Student: The target is PTS fructose transporter subunit IIB, from Bacillota.

Target sequence: MAAVNILSVCGSGTVTSSMVAAKLKEKLGERGYSVSTTEARPTEALNLATSGRFDILTHTSPLPDGDYTIPTVNAFACITGMGEDQFFEDVVAALKSVGK

Starting binder: SPPYTVFALVDEDGYMFAVVDKNGNVVEWKYGYDGDIVLKIKGVDTKEEALEVVEEYKDEIEELLNR

Structure prediction before any mutation:
Amino acid sequence: MAAVNILSVCGSGTVTSSMVAAKLKEKLGERGYSVSTTEARPTEALNLATSGRFDILTHTSPLPDGDYTIPTVNAFACITGMGEDQFFEDVVAALKSVGK
Amino acid sequence: SPPYTVFALVDEDGYMFAVVDKNGNVVEWKYGYDGDIVLKIKGVDTKEEALEVVEEYKDEIEELLNR
């Protein structure tokens, strides 16, 4: 299994962020990834994204402007149920782009 | 399916709206970041109609939150 570290940026929604994390672990686990997620608020996003600790960033909120040095993927599809298949394909593509 | 769908995310501390196209892309974010209660409000034909729906429901949500 390939270990991956995902920075999950969310606003104030605790249930919403937990749901996205669970879907990531389930769907990426089916593809052979061992997923760790770390939750962050938008104000922390750039600092954590540039820390070197994470492979990709997913978000369910607007992201502050900045130079994100890892791929970012909009995860709102997990909340709405609209476009989830494409979201997970985009996540896999992002992971592959960073060597995973 | 409608070209655009308006969602609201609401909790005790705040709210936000997202306008989502038929493919699931978020084309507009309004008023906040997110919340725990997901409300699918309405499908509409244009982005302009979606923004009108946002403004209509913003007033109702603010009354519910006592703002």

Tutor: Every structure and outcome here comes from a computed prediction rather than a measurement.

Student: How do you rate Phe7→Trp with Asp13→Glu as a modification to the binder?

Tutor: Beneficial, the prediction says, so this candidate becomes the current lead. On the binder's first strand, Phe7 lies against target Thr80 and Met82. Trp7 keeps Thr80 and trades Met82 for target Phe76, so its broader ring may suit this nonpolar patch. Binder loop position 13 has no lasting contact before or after. That points to the tryptophan, though neither replacement is tested alone.

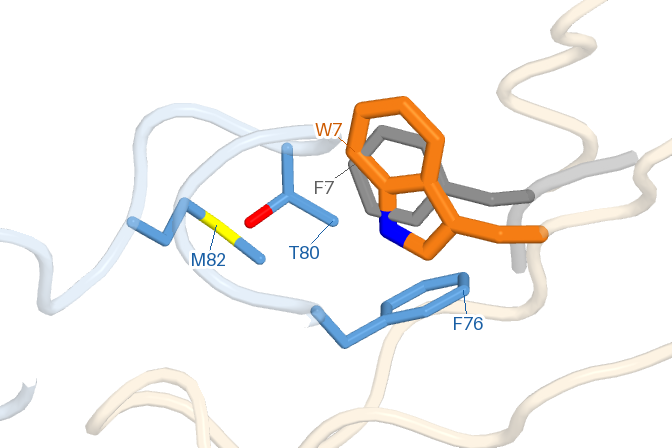
Phe7→Trp near target Phe76, Thr80 and Met82, with the old side chain gray, the new one orange and target residues blue. Only one of the repeated predictions is pictured each time, with dashes for its possible hydrogen bonds; the text counts only contacts that most of the models share.

Student: What's the verdict on Val20→Lys?

Tutor: Unfavourable, with much weaker predicted binding. Val20, on the binder's second strand, rests against target Phe76, and with lysine the binder cannot be placed reliably. A long, charged side chain probably fits poorly against that hydrophobic ring. Valine stays.

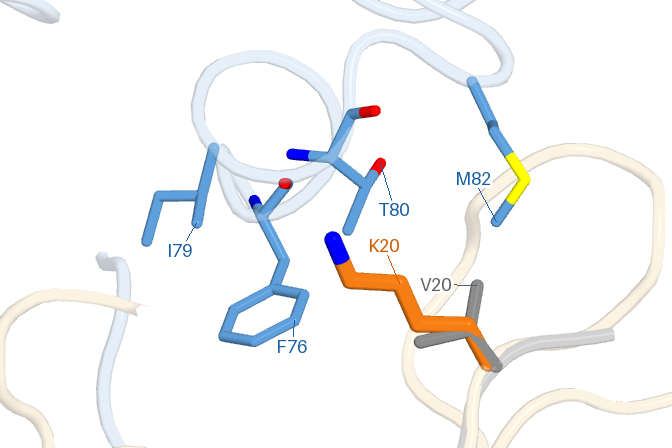
Val20→Lys, overlaid on the earlier pose, near target Phe76, Ile79, Thr80 and Met82.

Student: Would a candidate with Glu12→Lys, Trp29→Tyr and Val38→Met bind better or worse than the current lead?

Tutor: Better, as modelled, and all three carry forward. On the binder's third strand, Tyr29 keeps tryptophan's contacts with target Ser61 and Pro62 and gives up Phe76, while adding hydrogen bonds to target Asn74 and the Thr60 backbone. Its hydroxyl plausibly suits this more polar spot. Met38, on the binder's fourth strand, meets target Ile79 as valine does, and binder loop position 12 makes no consistent contact either way. The individual contributions can't be separated.

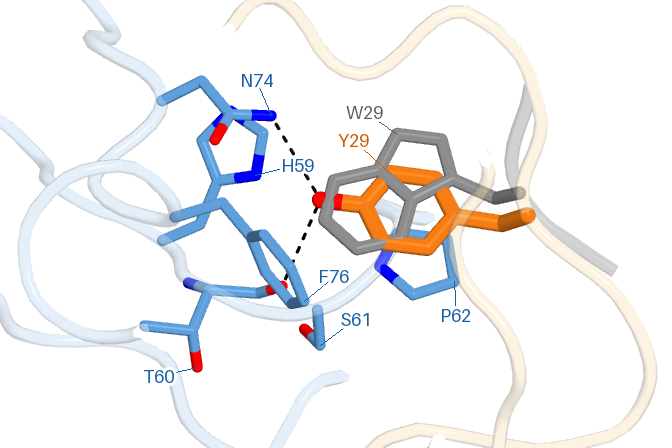
Trp29→Tyr among target Thr60, Ser61, Pro62, Asn74 and Phe76.

Student: What happens to binding if we go with Asp11→His, Val26→Asp and Tyr33→Val?

Tutor: It is predicted to get far weaker, so the current lead stands. There, the binder's first-strand Asp11 hydrogen-bonds to target Ser12, loop residue Val26 touches target Phe76, and loop residue Tyr33 covers target Pro42, Ser61 and Pro62. The candidate has no trustworthy bound arrangement. A disturbed hydrogen bond, a charge beside the phenylalanine or the missing tyrosine ring could each be responsible.

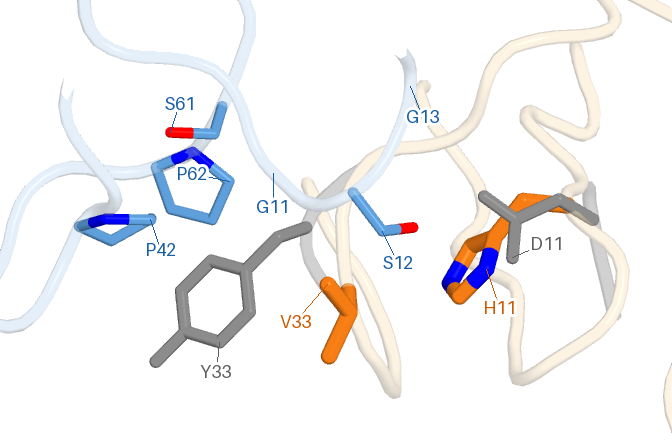
Tyr33→Val and Asp11→His, overlaid on the earlier pose, near target Ser12, Pro42, Ser61 and Pro62.

Student: What's the effect of Asp34→Arg on binding?

Tutor: Positive, by prediction, and it joins the current lead. In a binder loop, Asp34 hydrogen-bonds to target Thr60 and the backbone of Gly11, Ser12 and Gly13, whereas Arg34 simply leans on Ser12. Nearby, the backbone bond from binder Gly35 moves from target Thr16 to Ser12, binder Tyr33 swaps target Ser61 for Gly11, and binder Trp7 gains target Ile79. This resettling may offset the lost bonds, but the contacts don't clearly explain the gain.

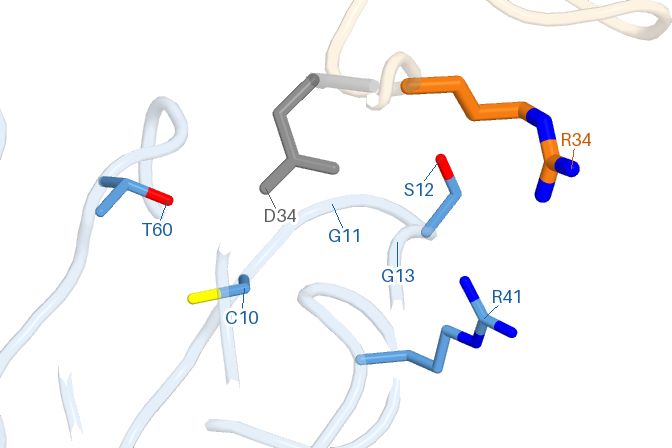
Asp34→Arg beside target Gly11, Ser12, Gly13, Arg41 and Thr60.

Student: Would Met16→His, Val26→Asn and Gly32→Val disrupt binding?

Tutor: Yes, severely in the prediction, and none is kept. The binder's second-strand Met16 only grazes target Thr60, Ser61, Pro62 and Phe76, and its loop residue Gly32 just brushes target Pro62. The candidate's placement is uncertain. Asparagine may be too polar to take over Val26's contact with target Phe76, or valine at 32 may strain the loop, and the histidine can't be excluded.

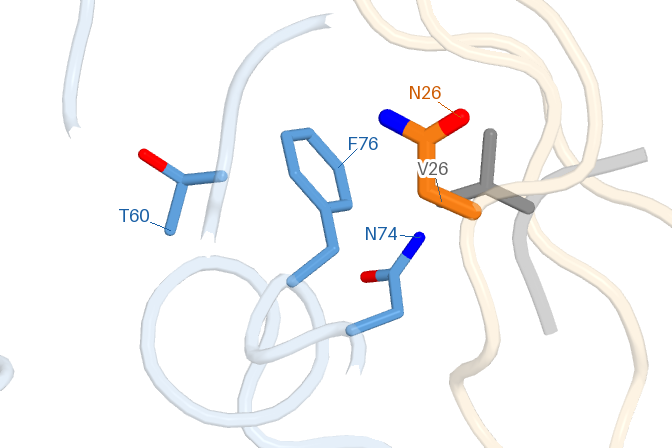
Val26→Asn near target Thr60, Asn74 and Phe76.

Student: How do you rate Asp11→Leu, Val26→Arg and Tyr33→Arg together?

Tutor: Very harmful to predicted binding, so the current lead is unchanged. No dependable complex emerges. Leucine's side chain cannot replace Asp11's hydrogen bond to target Ser12. The arginines bring charge where binder Val26 meets target Phe76 and binder Tyr33 meets target Gly11, Pro42 and Pro62. Any of these mismatches might account for the drop.

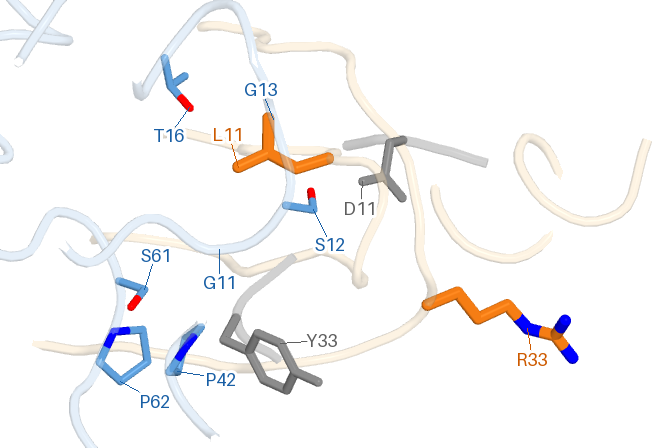
Tyr33→Arg and Asp11→Leu, overlaid on the earlier pose, near target Gly11, Ser12, Pro42 and Pro62.

Student: What's the verdict on Tyr29→Asn?

Tutor: Unfavourable: computed binding falls sharply, and tyrosine stays. Binder Tyr29 lies along target Thr60, Ser61 and Pro62 while hydrogen-bonding to target Asn74 and the Thr60 backbone. With asparagine, the binder's position is unresolved. Although it can form hydrogen bonds, asparagine is probably too short to reach those partners, and it has no ring to cover the loop.

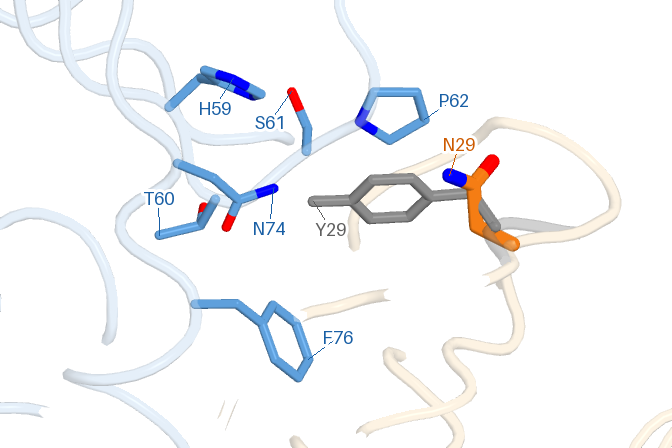
Tyr29→Asn, overlaid on the earlier pose, near target Thr60, Ser61, Pro62 and Asn74.

Student: Would the Leu9→Phe candidate bind better or worse than the current lead?

Tutor: Far worse, as predicted, so it is dropped. Leu9, on the binder's first strand, touches target Ile79, and phenylalanine leaves no convincing fit. Both are hydrophobic, which suggests that size or shape is the problem: a rigid ring may not fit where leucine does.

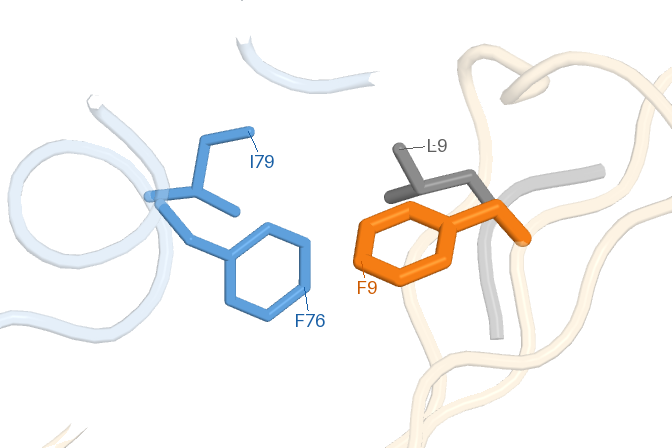
Leu9→Phe beside target Phe76 and Ile79.

Student: What happens if we go with Tyr29→Phe and Gly35→Gln?

Tutor: Modelled binding gets much weaker, and neither is retained. Without a reliable structure, the reasons are inferred. Phenylalanine lacks the hydroxyl that lets binder Tyr29 bond to target Thr60 and Asn74. Glutamine may crowd the binder loop where Gly35's backbone bonds to target Ser12. Either or both could matter.

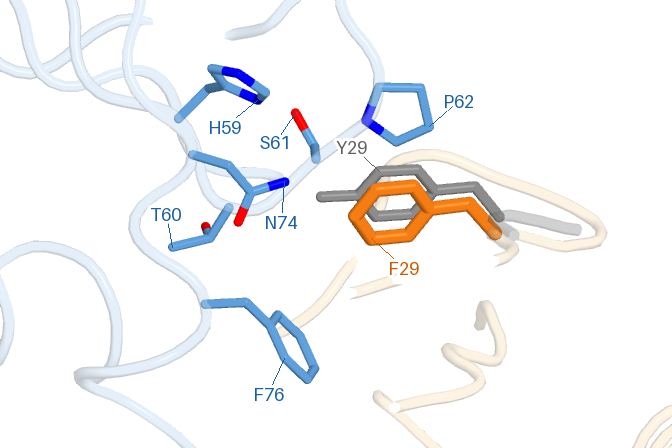
Tyr29→Phe among target Thr60, Ser61, Pro62 and Asn74.

Student: Briefly, what's the effect of Met16→Tyr with Val26→Ser?

Tutor: Strongly negative in the prediction, so the current lead holds. Binder Tyr16 only skims the target, like methionine. Ser26 still touches target Phe76 and adds hydrogen bonds to target Asn74, while binder Gly24 gains a backbone bond to target Ala77 and binder Val20 reaches target Thr80. However, binder Tyr29 loses target Asn74, Trp7 loses target Ile79, and Arg34 loses target Ser12. The new bonds seem to come at the expense of more useful contacts.

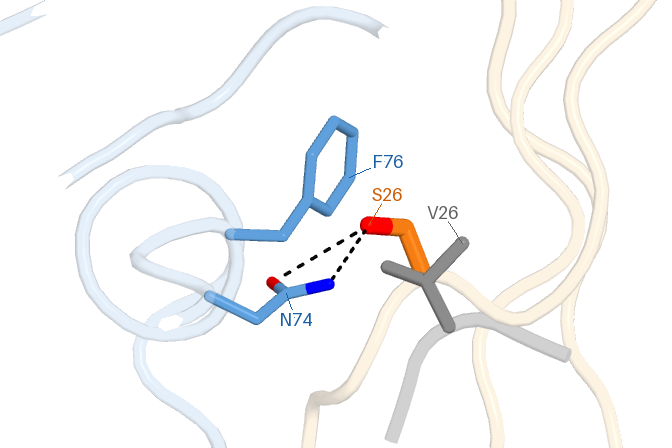
Val26→Ser beside target Asn74 and Phe76.

Student: Would Tyr33→Lys, Met38→Val and Leu64→Phe disrupt binding?

Tutor: Yes, a large loss is predicted, and all are discarded. Binder Lys33 keeps target Pro42 but loses Gly11 and Pro62. In the current lead Met38 spans target Thr16, Met19 and Ile79, whereas valine reaches only Ile79. Binder Trp7 also loses target Ile79, and position 64, in the binder's helix, has no stable contact with either side chain. Thinner packing at several places is a plausible cause.

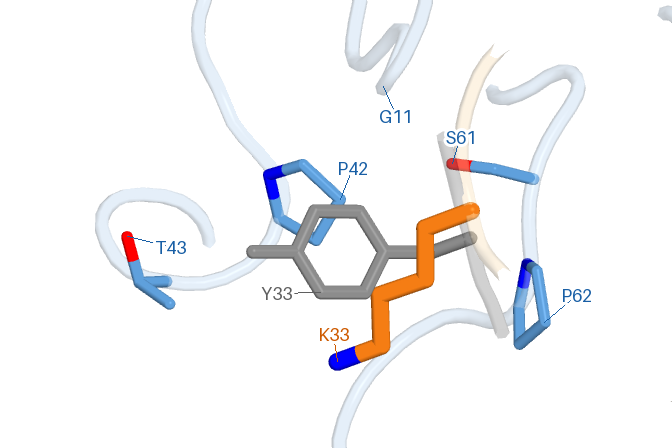
Tyr33→Lys near target Gly11, Pro42 and Pro62.

Student: How do you rate Trp7→Ser with Asp36→Ile?

Tutor: Very harmful, by the prediction, so neither carries forward. Binder Trp7 covers target Phe76, Ile79 and Thr80, which little serine could hardly do. Asp36, on the binder's fourth strand, hydrogen-bonds to the backbone of target Thr14, Val15 and Thr16, at the start of a helix. Exposed amide groups in such places welcome a carboxylate, and isoleucine offers them nothing. The candidate has no well-defined placement, and the blame can't be divided.

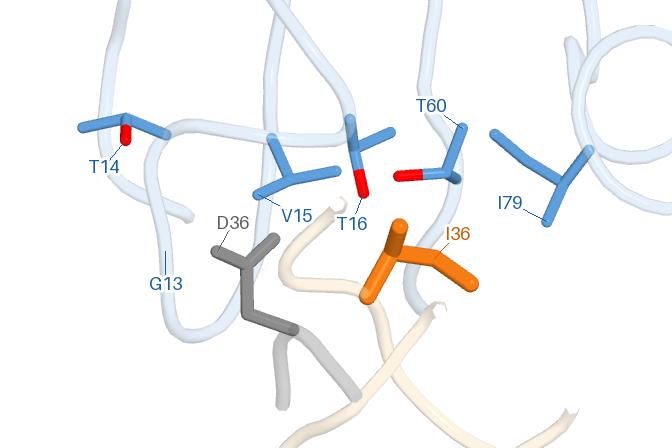
Asp36→Ile beside target Gly13, Thr14, Val15 and Thr16.

Student: What's the verdict on Tyr33→Phe, Gly35→Gln and Asp36→Ile?

Tutor: Unfavourable, with far weaker binding expected, and the current lead remains. How this candidate would sit is unclear. Phenylalanine preserves a ring for target Pro42 and Pro62, so it looks the mildest change. The others alter the binder segment that bonds to target Ser12 and Thr14 through Thr16, making them likelier, though unproven, causes.

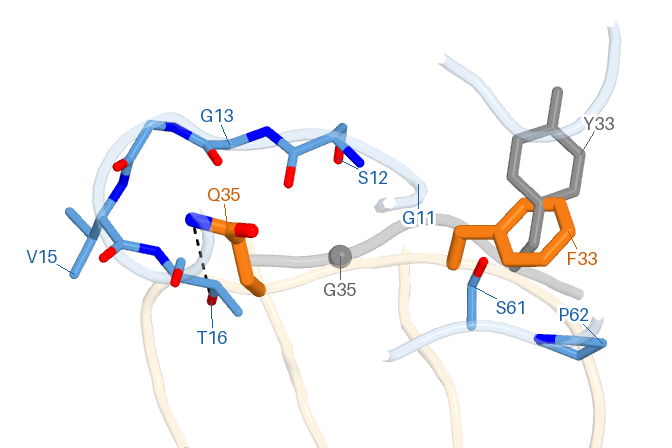
Tyr33→Phe and Gly35→Gln near target Gly11 through Thr16, Ser61 and Pro62.

Student: Would Met16→Tyr with Arg34→Asp bind better or worse than the current lead?

Tutor: Better, according to the prediction, and both are adopted. Binder Tyr16 now hydrogen-bonds to the backbone of target Thr60 and sits against Ser61, Pro62 and Phe76. The restored Asp34 bonds to the backbone of target Ser12 and forms a salt bridge with target Arg41. Binder Glu13 and Asp36 also reach target Ser12, while Tyr33 trades target Gly11 for Pro64 and Tyr29 loses some contact with target Thr60. Since Tyr16 fares badly alongside Ser26, and arginine beats aspartate alongside Met16, their value probably depends on their company.

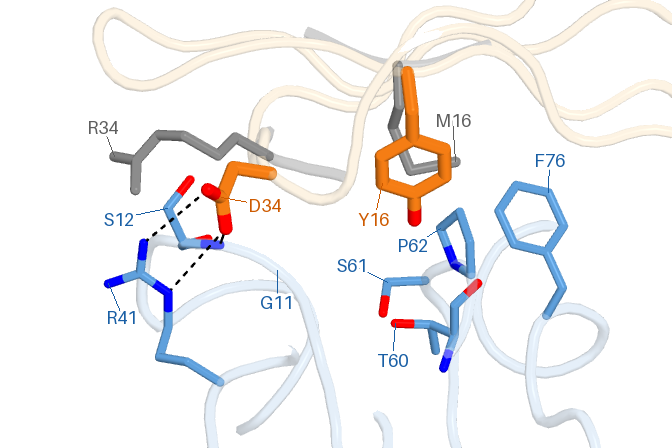
Met16→Tyr and Arg34→Asp near target Ser12, Arg41, Thr60, Ser61, Pro62 and Phe76.

Student: What happens to binding with Gly35→His?

Tutor: It gets much weaker in the prediction, so glycine stays. Binder Gly35 bonds through its backbone to target Ser12, and with histidine no credible complex appears. As a lone replacement, this suggests that the loop needs glycine's small size or backbone freedom, consistent with both candidates carrying glutamine there.

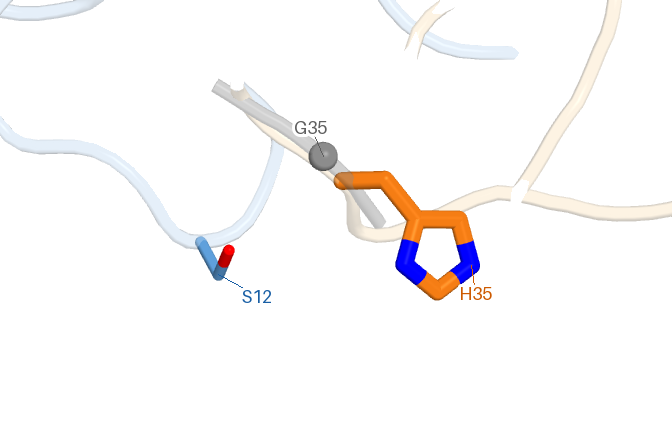
Gly35→His beside target Ser12.

Student: Which design is best overall?

Tutor: The one carrying Phe7→Trp, Glu12→Lys, Asp13→Glu, Met16→Tyr, Trp29→Tyr and Val38→Met, with position 34 back at aspartate. Its predicted binding is far better than the starting binder's, and its interface is modelled with confidence.

Final binder: SPPYTVWALVDKEGYYFAVVDKNGNVVEYKYGYDGDIMLKIKGVDTKEEALEVVEEYKDEIEELLNR

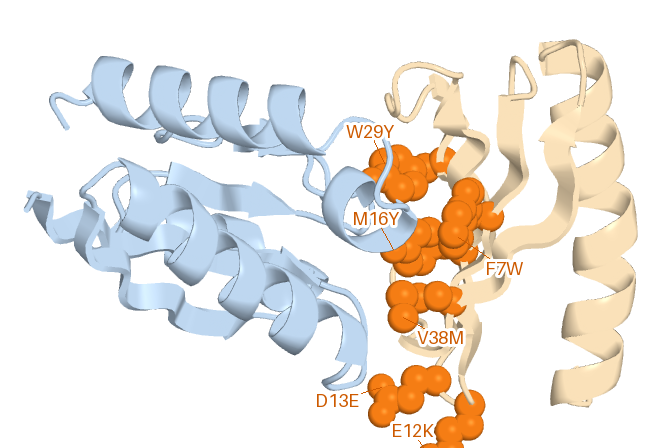
The whole final complex, with the target pale blue, the binder pale orange and side chains that differ from the start as orange spheres.

Student: So what does this target want from a binder?

Tutor: The predictions favour fitted hydrophobic cover over target Phe76, Ile79 and Thr80. The binder supplies a broad ring with Trp7, compact nonpolar side chains with Leu9, Ala18, Val20 and Val26, and longer reach with Met38.

Along target Thr60 to Pro62, they favour tyrosines. Binder Tyr16 and Tyr29 combine ring contact with hydrogen bonds to the target backbone, Tyr29 also bonds to target Asn74, and Tyr33 covers the neighbouring target prolines.

From target Ser12 to Thr16, they favour hydrogen bonding from binder Asp11, Asp36 and the backbone of Gly35. Binder position 34 accepts arginine or aspartate, with aspartate pairing with target Arg41 in the best design.

The clearest things to avoid in the binder are lysine at 20, phenylalanine at 9, asparagine at 29 and bulk at 35. Polar residues at 26, or giving up Asp11, Tyr33 or Asp36, also look unfavourable, though those predictions come only from combined replacements.